The starting design is an 88-residue minibinder that lays two strands, a helix and adjoining loops against a bacterial 2Fe-2S ferredoxin-type domain-containing protein.

Target: MKTVQRTWIVNGESRTVEIPPARRLIDVLRQDLKLTGVKEGCGEGECGACTILLNGAPVVSCLIPAGQVENGADIMTVEGLEKTERGRLLQQAYADKGAVQCGFCIPGMLMSSYALLSREPQPTEAQIREAHAGNLCRCTGYQKIVEAVQWAVEREGRAEGEGK

Starting binder: RRTRYRMRYEDENGEILALEQRSSASSREELLASAKRRVRRVLSQPLPHRFVSFEYPDIPDLFVIVLDEDGEPVEVPAESEDDLAALQ

Co-folded model of the target and the binder:
Amino acid sequence: MKTVQRTWIVNGESRTVEIPPARRLIDVLRQDLKLTGVKEGCGEGECGACTILLNGAPVVSCLIPAGQVENGADIMTVEGLEKTERGRLLQQAYADKGAVQCGFCIPGMLMSSYALLSREPQPTEAQIREAHAGNLCRCTGYQKIVEAVQWAVEREGRAEGEGK
Amino acid sequence: RRTRYRMRYEDENGEILALEQRSSASSREELLASAKRRVRRVLSQPLPHRFVSFEYPDIPDLFVIVLDEDGEPVEVPAESEDDLAALQ
């Protein structure tokens, strides 16, 4: 099997893998890098459960061959959210609003929320819904996701001011 | 029933990388809609991906999704007389 070497910044740490270039990015993340918080929901590229951040942008990792991801690329998975105050706040918001019913769609939803707030710190409801349109959730419903993001936005300013 | 689909990308060296998965879509209409959703999803990501094509390789005489001059996904015939003539 032909392989390529790739070095990426994964959740803030430099990581190097030797992988077949056609291997799905989700499989490299889960199997080669042991980042099992990244979930695959549908197995077909439809649901967005496998959404991660690549260079700050949400991407569906099951639709990308790993060889397409350049050396030095910045990858954030749900495991990396715990390392940021915004990520921890979003995880808390999701739990508090009960946006956790099936579990498989939530990591991807969180990544989409994180990316949204990085670009739009004060998003409208329409912006929240559009940012999550690529994440299908038959169980939780988008209203709870909207409420969780809005909850997190309100508290993000407090958390930064209260850090002392 | 699940059918295999293949997405092709061009890497920085001009080499083609093919990713294969399965789809539960079954009618021609569902297959087309699903293909365009997947392609638009990849194209909507603000990354320098060089998407080339989407096809269902196990279904003869279906469409292939490619990009037009404006970068929009369009379906073209998977097999055509021009394609067969080009192989000769």
């Amino acid at each position: 099997m032909k392989t390529v070497q790739r070095t990426w910044i994964v959740n803030g740490e430099s990581r190097t893998v030797e992988i077949p270039p056609a291997r799905r990015l989700i499989d490299v993340l889960r199997q080669d890098l042991k980042l099992t918080g990244v979930k695959e929901g549908c197995g077909e590229g439809e649901c967005g459960a496998c959404t991660i951040l690549l260079n700050g942008a949400p991407v569906v990792s099951c639709l990308i061959p790993a060889g397409q991801v350049e050396n030095g690329a910045d990858i954030m998975t749900v495991e990396g959210l715990e390392k940021t105050e915004r990520g921890r706040l979003l995880q808390q918001a999701y739990a508090d609003k009960g946006a956790v019913q099936c579990g498989f769609c939530i990591p991807g939803m969180l990544m989409s929320s994180y990316a949204l707030l990085s670009r739009e710190p004060q998003p409208t409801e329409a912006q929240i819904r559009e940012a999550h349109a690529g994440n299908l959730c038959r169980c939780t419903g988008y209203q709870k996701i909207v409420e969780a993001v809005q909850w997190a936005v309100e508290r993000e300013g407090r958390a930064e001011g209260e850090g002392k | 029933r699940r059918t295999r689909y293949r997405m092709r990308y061009e890497d920085e060296n001009g080499e083609i990388l093919a990713l294969e998965q399965r789809s539960s879509a079954s009618s021609r209409e569902e297959l087309l809609a699903s293909a365009k959703r997947r392609v638009r999803r990849v194209l909507s990501q603000p990354l320098p991906h060089r998407f080339v094509s989407f096809e269902y390789p196990d279904i003869p005489d279906l469409f292939v999704i490619v990009l037009d001059e404006d970068g929009e996904p369009v379906e073209v015939p998977a097999e055509s007389e021009d394609d067969l003539a080009a192989l000769q």

The binder's strands cover the target's surface around Leu63 and Pro65, its helix points arginines at the target's acidic Glu44 and Glu46, and the following loop reaches target Leu54. All structures and binding effects described here, however plausible, are computed rather than measured. Each variant is compared with its parent, the best design so far.

## Variant 1: E12Y, R22Y

Binder loop residue Glu12 has no stable partner, and strand residue Arg22 only brushes target Gly43 and Glu44. What do tyrosines do here?

Prediction: The variant binds worse in silico. Tyr12 meets target Glu70 and Tyr22 stays marginal, while binder Arg2 loses its salt bridge to target Glu44, possibly outweighing the gain.

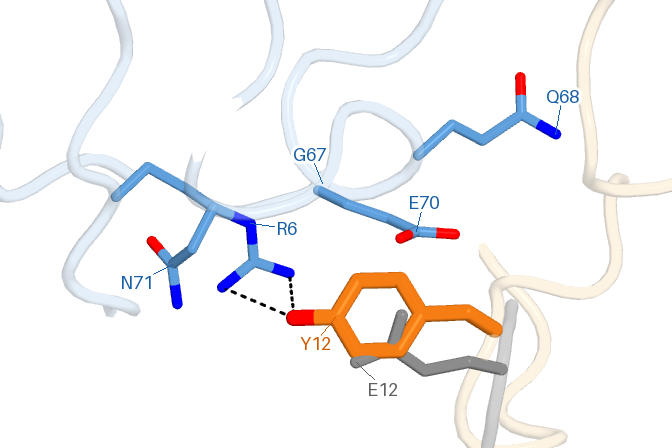
E12Y near target Gln68 and Glu70, with the old side chain gray, the new one orange and target residues blue. Here and below, any dashes link polar atoms that lie close in one sampled model; the text goes by what most predictions agree on, which may be fewer bonds.

## Variant 2: R2Y, L47S, R50Y

In the binder's loops, Arg2 pairs with target Glu44, Leu47 rests on target Leu54, and Arg50 grazes target Gln68. What if all three change?

Prediction: Computed affinity is far lower. Neither tyrosine finds a steady partner, and Ser47 hardly reaches Leu54. Losing both charge pairing and hydrophobic contact is the likely cost.

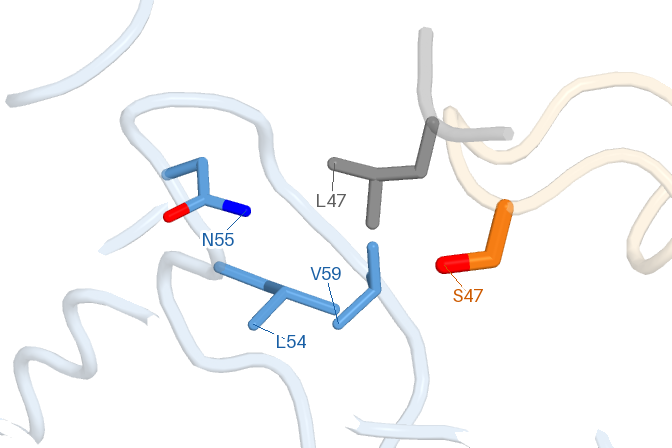
L47S beside target Leu54 and Val59.

## Variant 3: E10L, L19F

On the binder's strands, Glu10 skims target Gln68, while Leu19 nestles among target Arg24, Leu63, Ile64 and Pro65. How do leucine and phenylalanine fare?

Prediction: The pair is expected to hurt. Leu10 makes no lasting contact and Phe19 misses Ile64, suggesting that a flat ring fits less well.

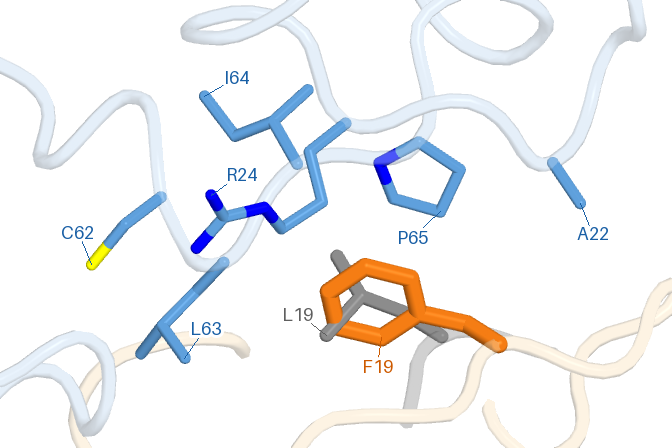
L19F among target Arg24, Leu63, Ile64 and Pro65.

## Variant 4: E10D, L17V

Binder strand residue Leu17 lies against target Pro21, Pro65, Gly67 and Gln68. What happens when it and the peripheral Glu10 are shortened?

Prediction: This variant underperforms in silico. Asp10 has no steady partner, and Val17 merely grazes target Ala22. Valine seems too short to span leucine's patch.

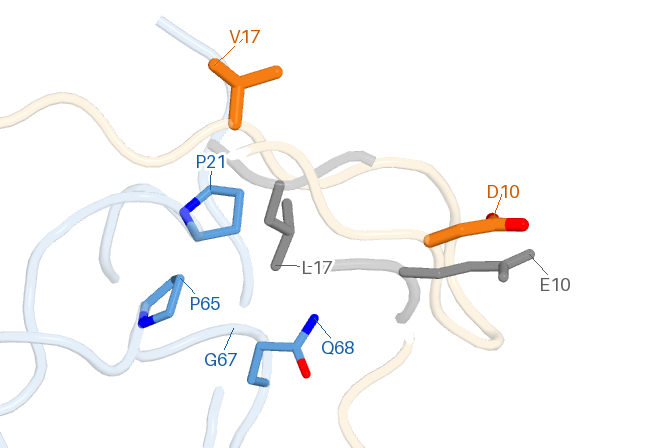
L17V and E10D near target Pro21, Pro65 and Gln68.

## Variant 5: A18S, R37K, R38F

From the binder's helix, Arg37 forms a salt bridge with target Glu46, and Arg38 with both Glu44 and Glu46. Binder Ala18 skims target Ala22. What does replacing them do?

Prediction: The set is predicted to be harmless but no improvement, so the parent stays. Ser18 remains marginal, Lys37 keeps the bridge, and Phe38 lies along the target's acidic loop and Leu63. That packing may offset the lost charge.

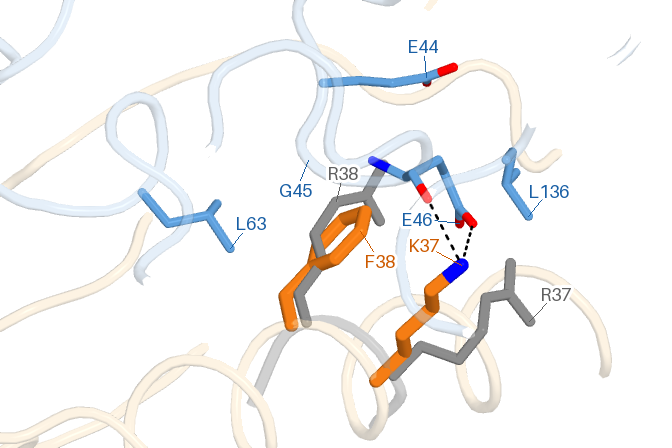
R38F and R37K beside target Glu44, Glu46 and Leu63.

## Variant 6: L19S, R22Y

Binder Leu19 sits against the target's Leu63 patch, with Arg22 at the interface's edge. How do serine and tyrosine compare?

Prediction: The variant is predicted to bind much worse. Ser19 only brushes target Ala22 and Arg24, and binder Tyr9 loses its hydrogen bond to Leu63. Variant 1 carried R22Y with less damage, pointing toward the missing leucine.

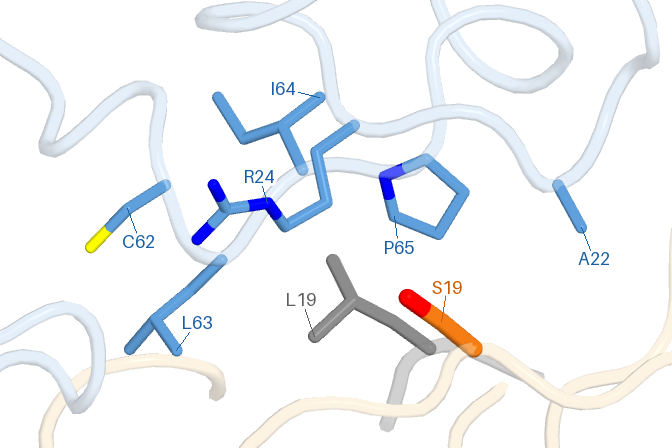
L19S among target Ala22, Arg24 and Leu63.

## Variant 7: V42E, L47M

Binder helix residue Val42 touches target Leu63, and binder Leu47 touches target Leu54. What follows from glutamate and methionine?

Prediction: Modelled affinity is far lower. No reliable bound arrangement emerges, so the new contacts are unknown. A charge against hydrophobic Leu63 is one plausible cause.

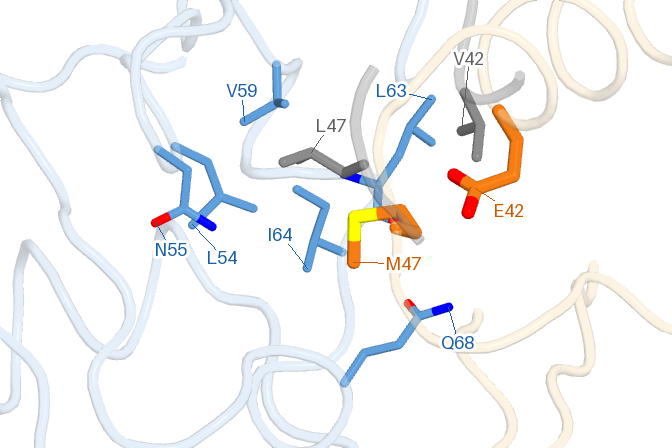
L47M and V42E with target Leu54 and Leu63.

## Variant 8: S24R, L47Y

Binder loop residue Ser24 hydrogen-bonds to target Glu44 through backbone and side chain, while Leu47 leans on target Leu54. What do larger residues bring?

Prediction: Together they are expected to hurt. Tyr47 keeps Leu54 and bonds to target Glu70, but Arg24 retains only the backbone bond. Binder Arg2 and Tyr5 also release Glu44, which may explain the decline.

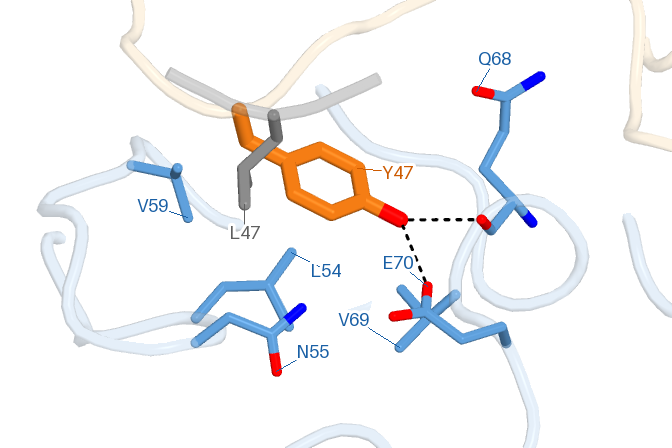
L47Y near target Leu54 and Glu70.

## Variant 9: L19V, R50K

Binder Leu19 contacts target Arg24 and Leu63 through Pro65, whereas Arg50 scarcely reaches target Gln68. Do two conservative substitutions matter?

Prediction: They are predicted to be very harmful, and the complex cannot be placed with confidence. With no contacts to inspect, valine's shorter reach is only a suspect.

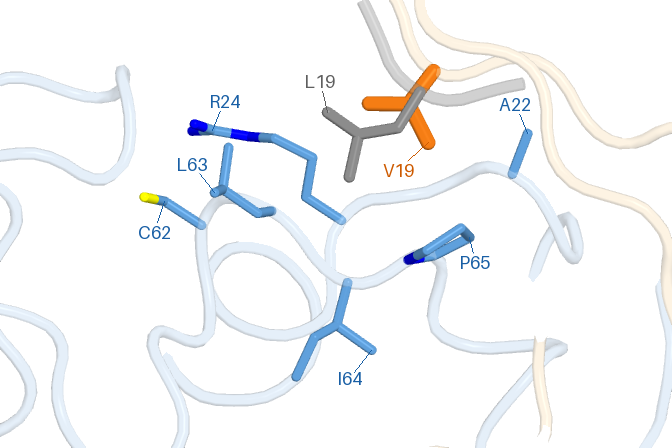
L19V with target Arg24, Leu63 and Pro65.

## Variant 10: Q21G, R38K, R41K

Binder strand residue Gln21 hydrogen-bonds to target Arg24 and Cys62. On the helix, Arg38 pairs with target Glu44 and Glu46, and Arg41 bonds to the target backbone at Gly45, Glu46 and Gly134. What do glycine and lysines do?

Prediction: The variant outperforms in silico and becomes the parent. Gly21 has no steady contact, Lys38 pairs with Glu44, and Lys41 keeps arginine's packing on target Val60 and Leu63. Binder Ser23 and Ser34 gain hydrogen bonds to Glu44, and Tyr5 shifts its bond to target Gly43. Smaller side chains may let the acidic loop settle differently, though no single substitution can be credited.

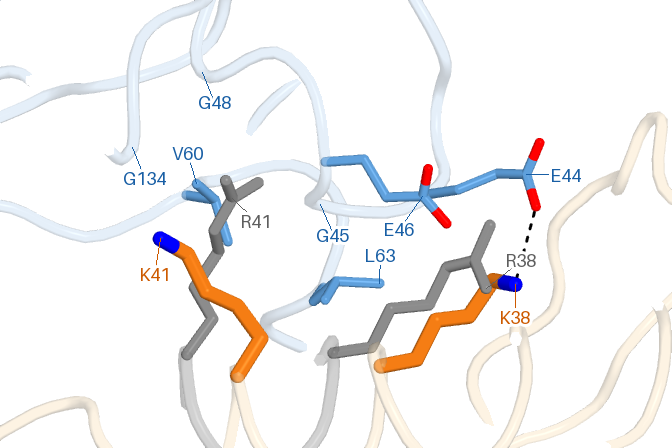
R41K and R38K near target Glu44, Val60 and Leu63.

## Variant 11: K38R, K41R, E69D

Binder Lys38 holds target Glu44, Lys41 covers target Val60 and Leu63, and binder Glu69 has no stable partner. What if the arginines return alongside an aspartate?

Prediction: Computed affinity is lower. The arginines regain hydrogen bonds to the target backbone, Asp69 stays unengaged, and binder Ser34 switches from target Glu44 to Glu46. Lysines seem preferable here, though the contacts do not clearly say why.

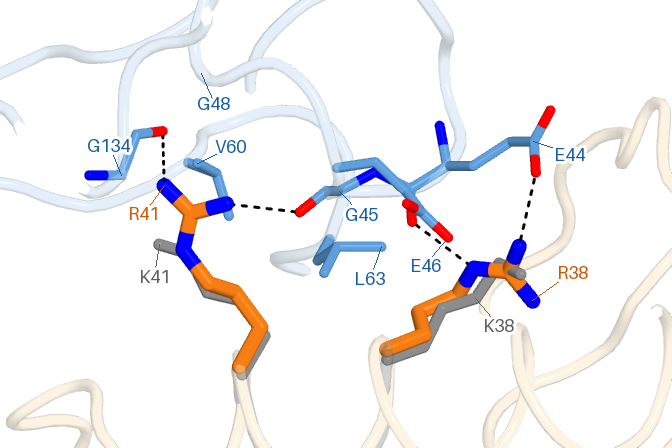
K41R and K38R near target Glu44, Gly45 and Gly134.

## Variant 12: Y9F, S24W, V42P

Binder strand residue Tyr9 hydrogen-bonds to the backbone of target Leu63, which binder Val42 also touches, and Ser24 grips target Glu44. How does replacing them play out?

Prediction: The variant is predicted to bind far worse. Phe9 and Trp24 lack the hydroxyls that made hydrogen bonds. Pro42 still touches Leu63 but may strain the helix, so any of the three could contribute.

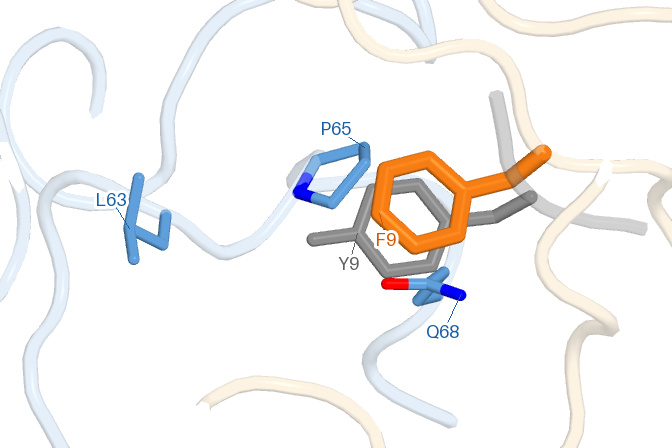
Y9F beside target Leu63, Pro65 and Gln68.

## Variant 13: Q45E, L47W

In the binder's loop, Gln45 touches target Val59 and bonds to the backbone of Val60, while Leu47 now contacts target Leu54 and Ile64. What do glutamate and tryptophan offer?

Prediction: The pair is predicted to be helpful and is carried forward. Glu45 keeps glutamine's contacts, Trp47 extends leucine's to target Pro65 and Gln68, and the backbone of binder His49 bonds to Gln68. The broad indole plausibly covers surface that Tyr47 missed, although its effect is not isolated.

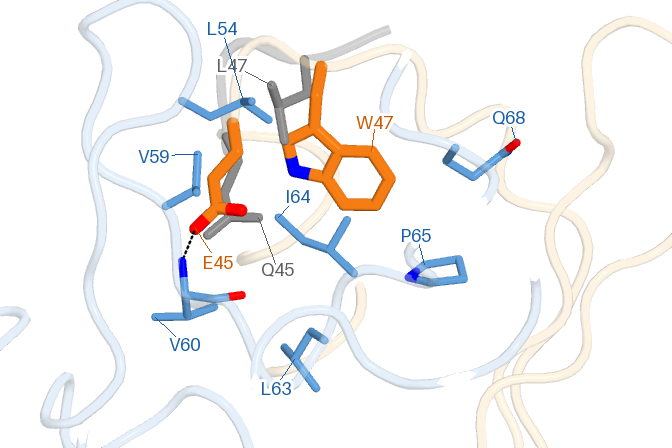
L47W and Q45E with target Leu54, Val59, Ile64 and Gln68.

## Variant 14: Y9L, S23N, E45F

Binder Tyr9, Ser23 and Glu45 hydrogen-bond to target Leu63, Glu44 and Val60, respectively. What comes of exchanging all three?

Prediction: This variant underperforms badly in silico. Phe45 spreads over target Val59, Val60, Leu63 and Ile64, but those hydrogen bonds all disappear. Extra packing apparently cannot compensate.

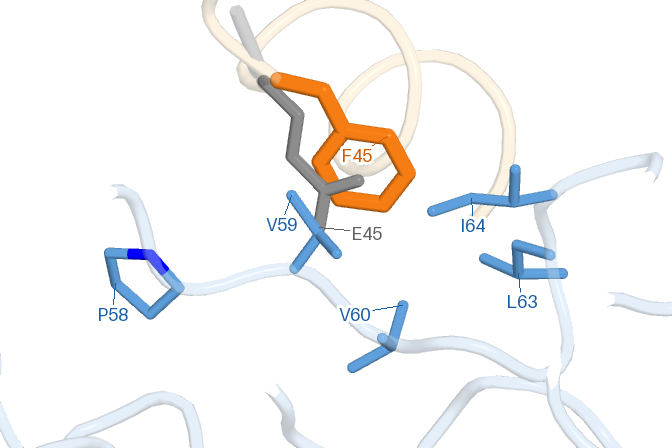
E45F beside target Val59, Val60, Leu63 and Ile64.

## Variant 15: M7H, E10S

On the binder's first strand, Met7 grazes target Leu63, and Glu10 now bonds through its backbone to target Gln68. How do histidine and serine fare?

Prediction: They are expected to hurt greatly. Ser10 keeps the bond, but His7 has no steady contact, binder Tyr5 leaves Leu63, and Trp47 leaves target Pro65. Methionine may support neighboring packing, though these modest changes hardly explain so large a drop.

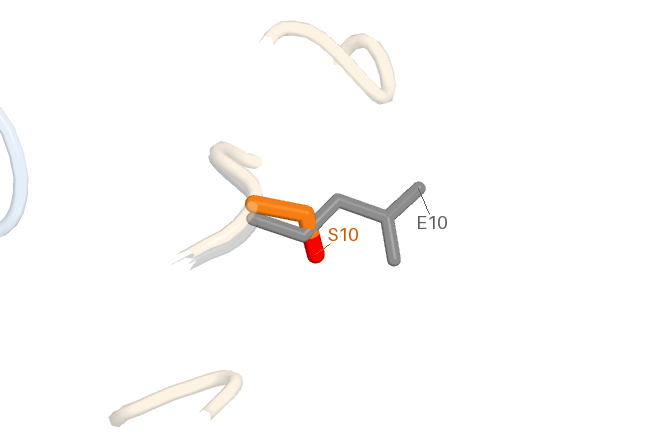
E10S, with no target residue close enough to draw.

## Variant 16: Y5L, E10K, R37F

Binder strand residue Tyr5 bonds to target Gly43 and touches Leu63, Glu10 bonds to target Gln68, and Arg37 pairs with target Glu46. What is the effect of swapping them?

Prediction: Modelled affinity is much lower. Lys10 keeps its backbone bond, but Leu5 disengages and Phe37 meets Glu46 without a complementary charge. A looser hold on the acidic loop is the likely reason.

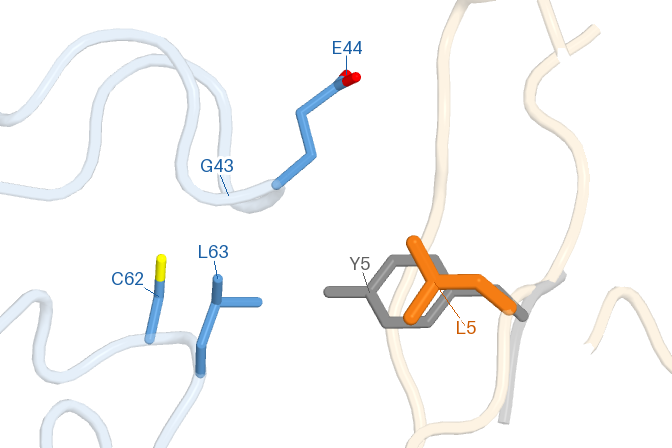
Y5L near target Gly43, Glu44 and Leu63.

## What the target wants

The best design is variant 13, which carries Q21G, R38K, R41K, Q45E and L47W. It is predicted to bind far better than the start, with a confidently modelled interface.

Final binder: RRTRYRMRYEDENGEILALEGRSSASSREELLASAKRKVRKVLSEPWPHRFVSFEYPDIPDLFVIVLDEDGEPVEVPAESEDDLAALQ

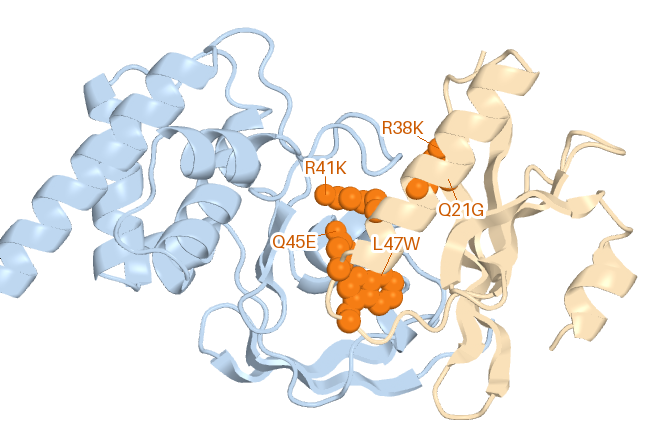
The final complex, with the target pale blue, the binder pale orange and side chains that differ from the start as orange spheres.

Because substitutions came in groups, preferences at single positions are inferences. Over the target's largely hydrophobic surface from Leu54 to Gln68, the predictions favor leucines at binder positions 17 and 19, valine at 42, tryptophan at 47, and a tyrosine at 9 that both packs and hydrogen-bonds.

Around the target's acidic loop, they favor hydrogen-bond donors and positive charge: binder Tyr5, serines at 23, 24 and 34, and a basic residue at 37. With glycine at 21, lysines at 38 and 41 fare better than arginines.

The predictions disfavor variants that shorten binder Leu17, reshape Leu19, put charge or proline at 42, swap Met7 for histidine, or strip the interface's hydroxyl groups.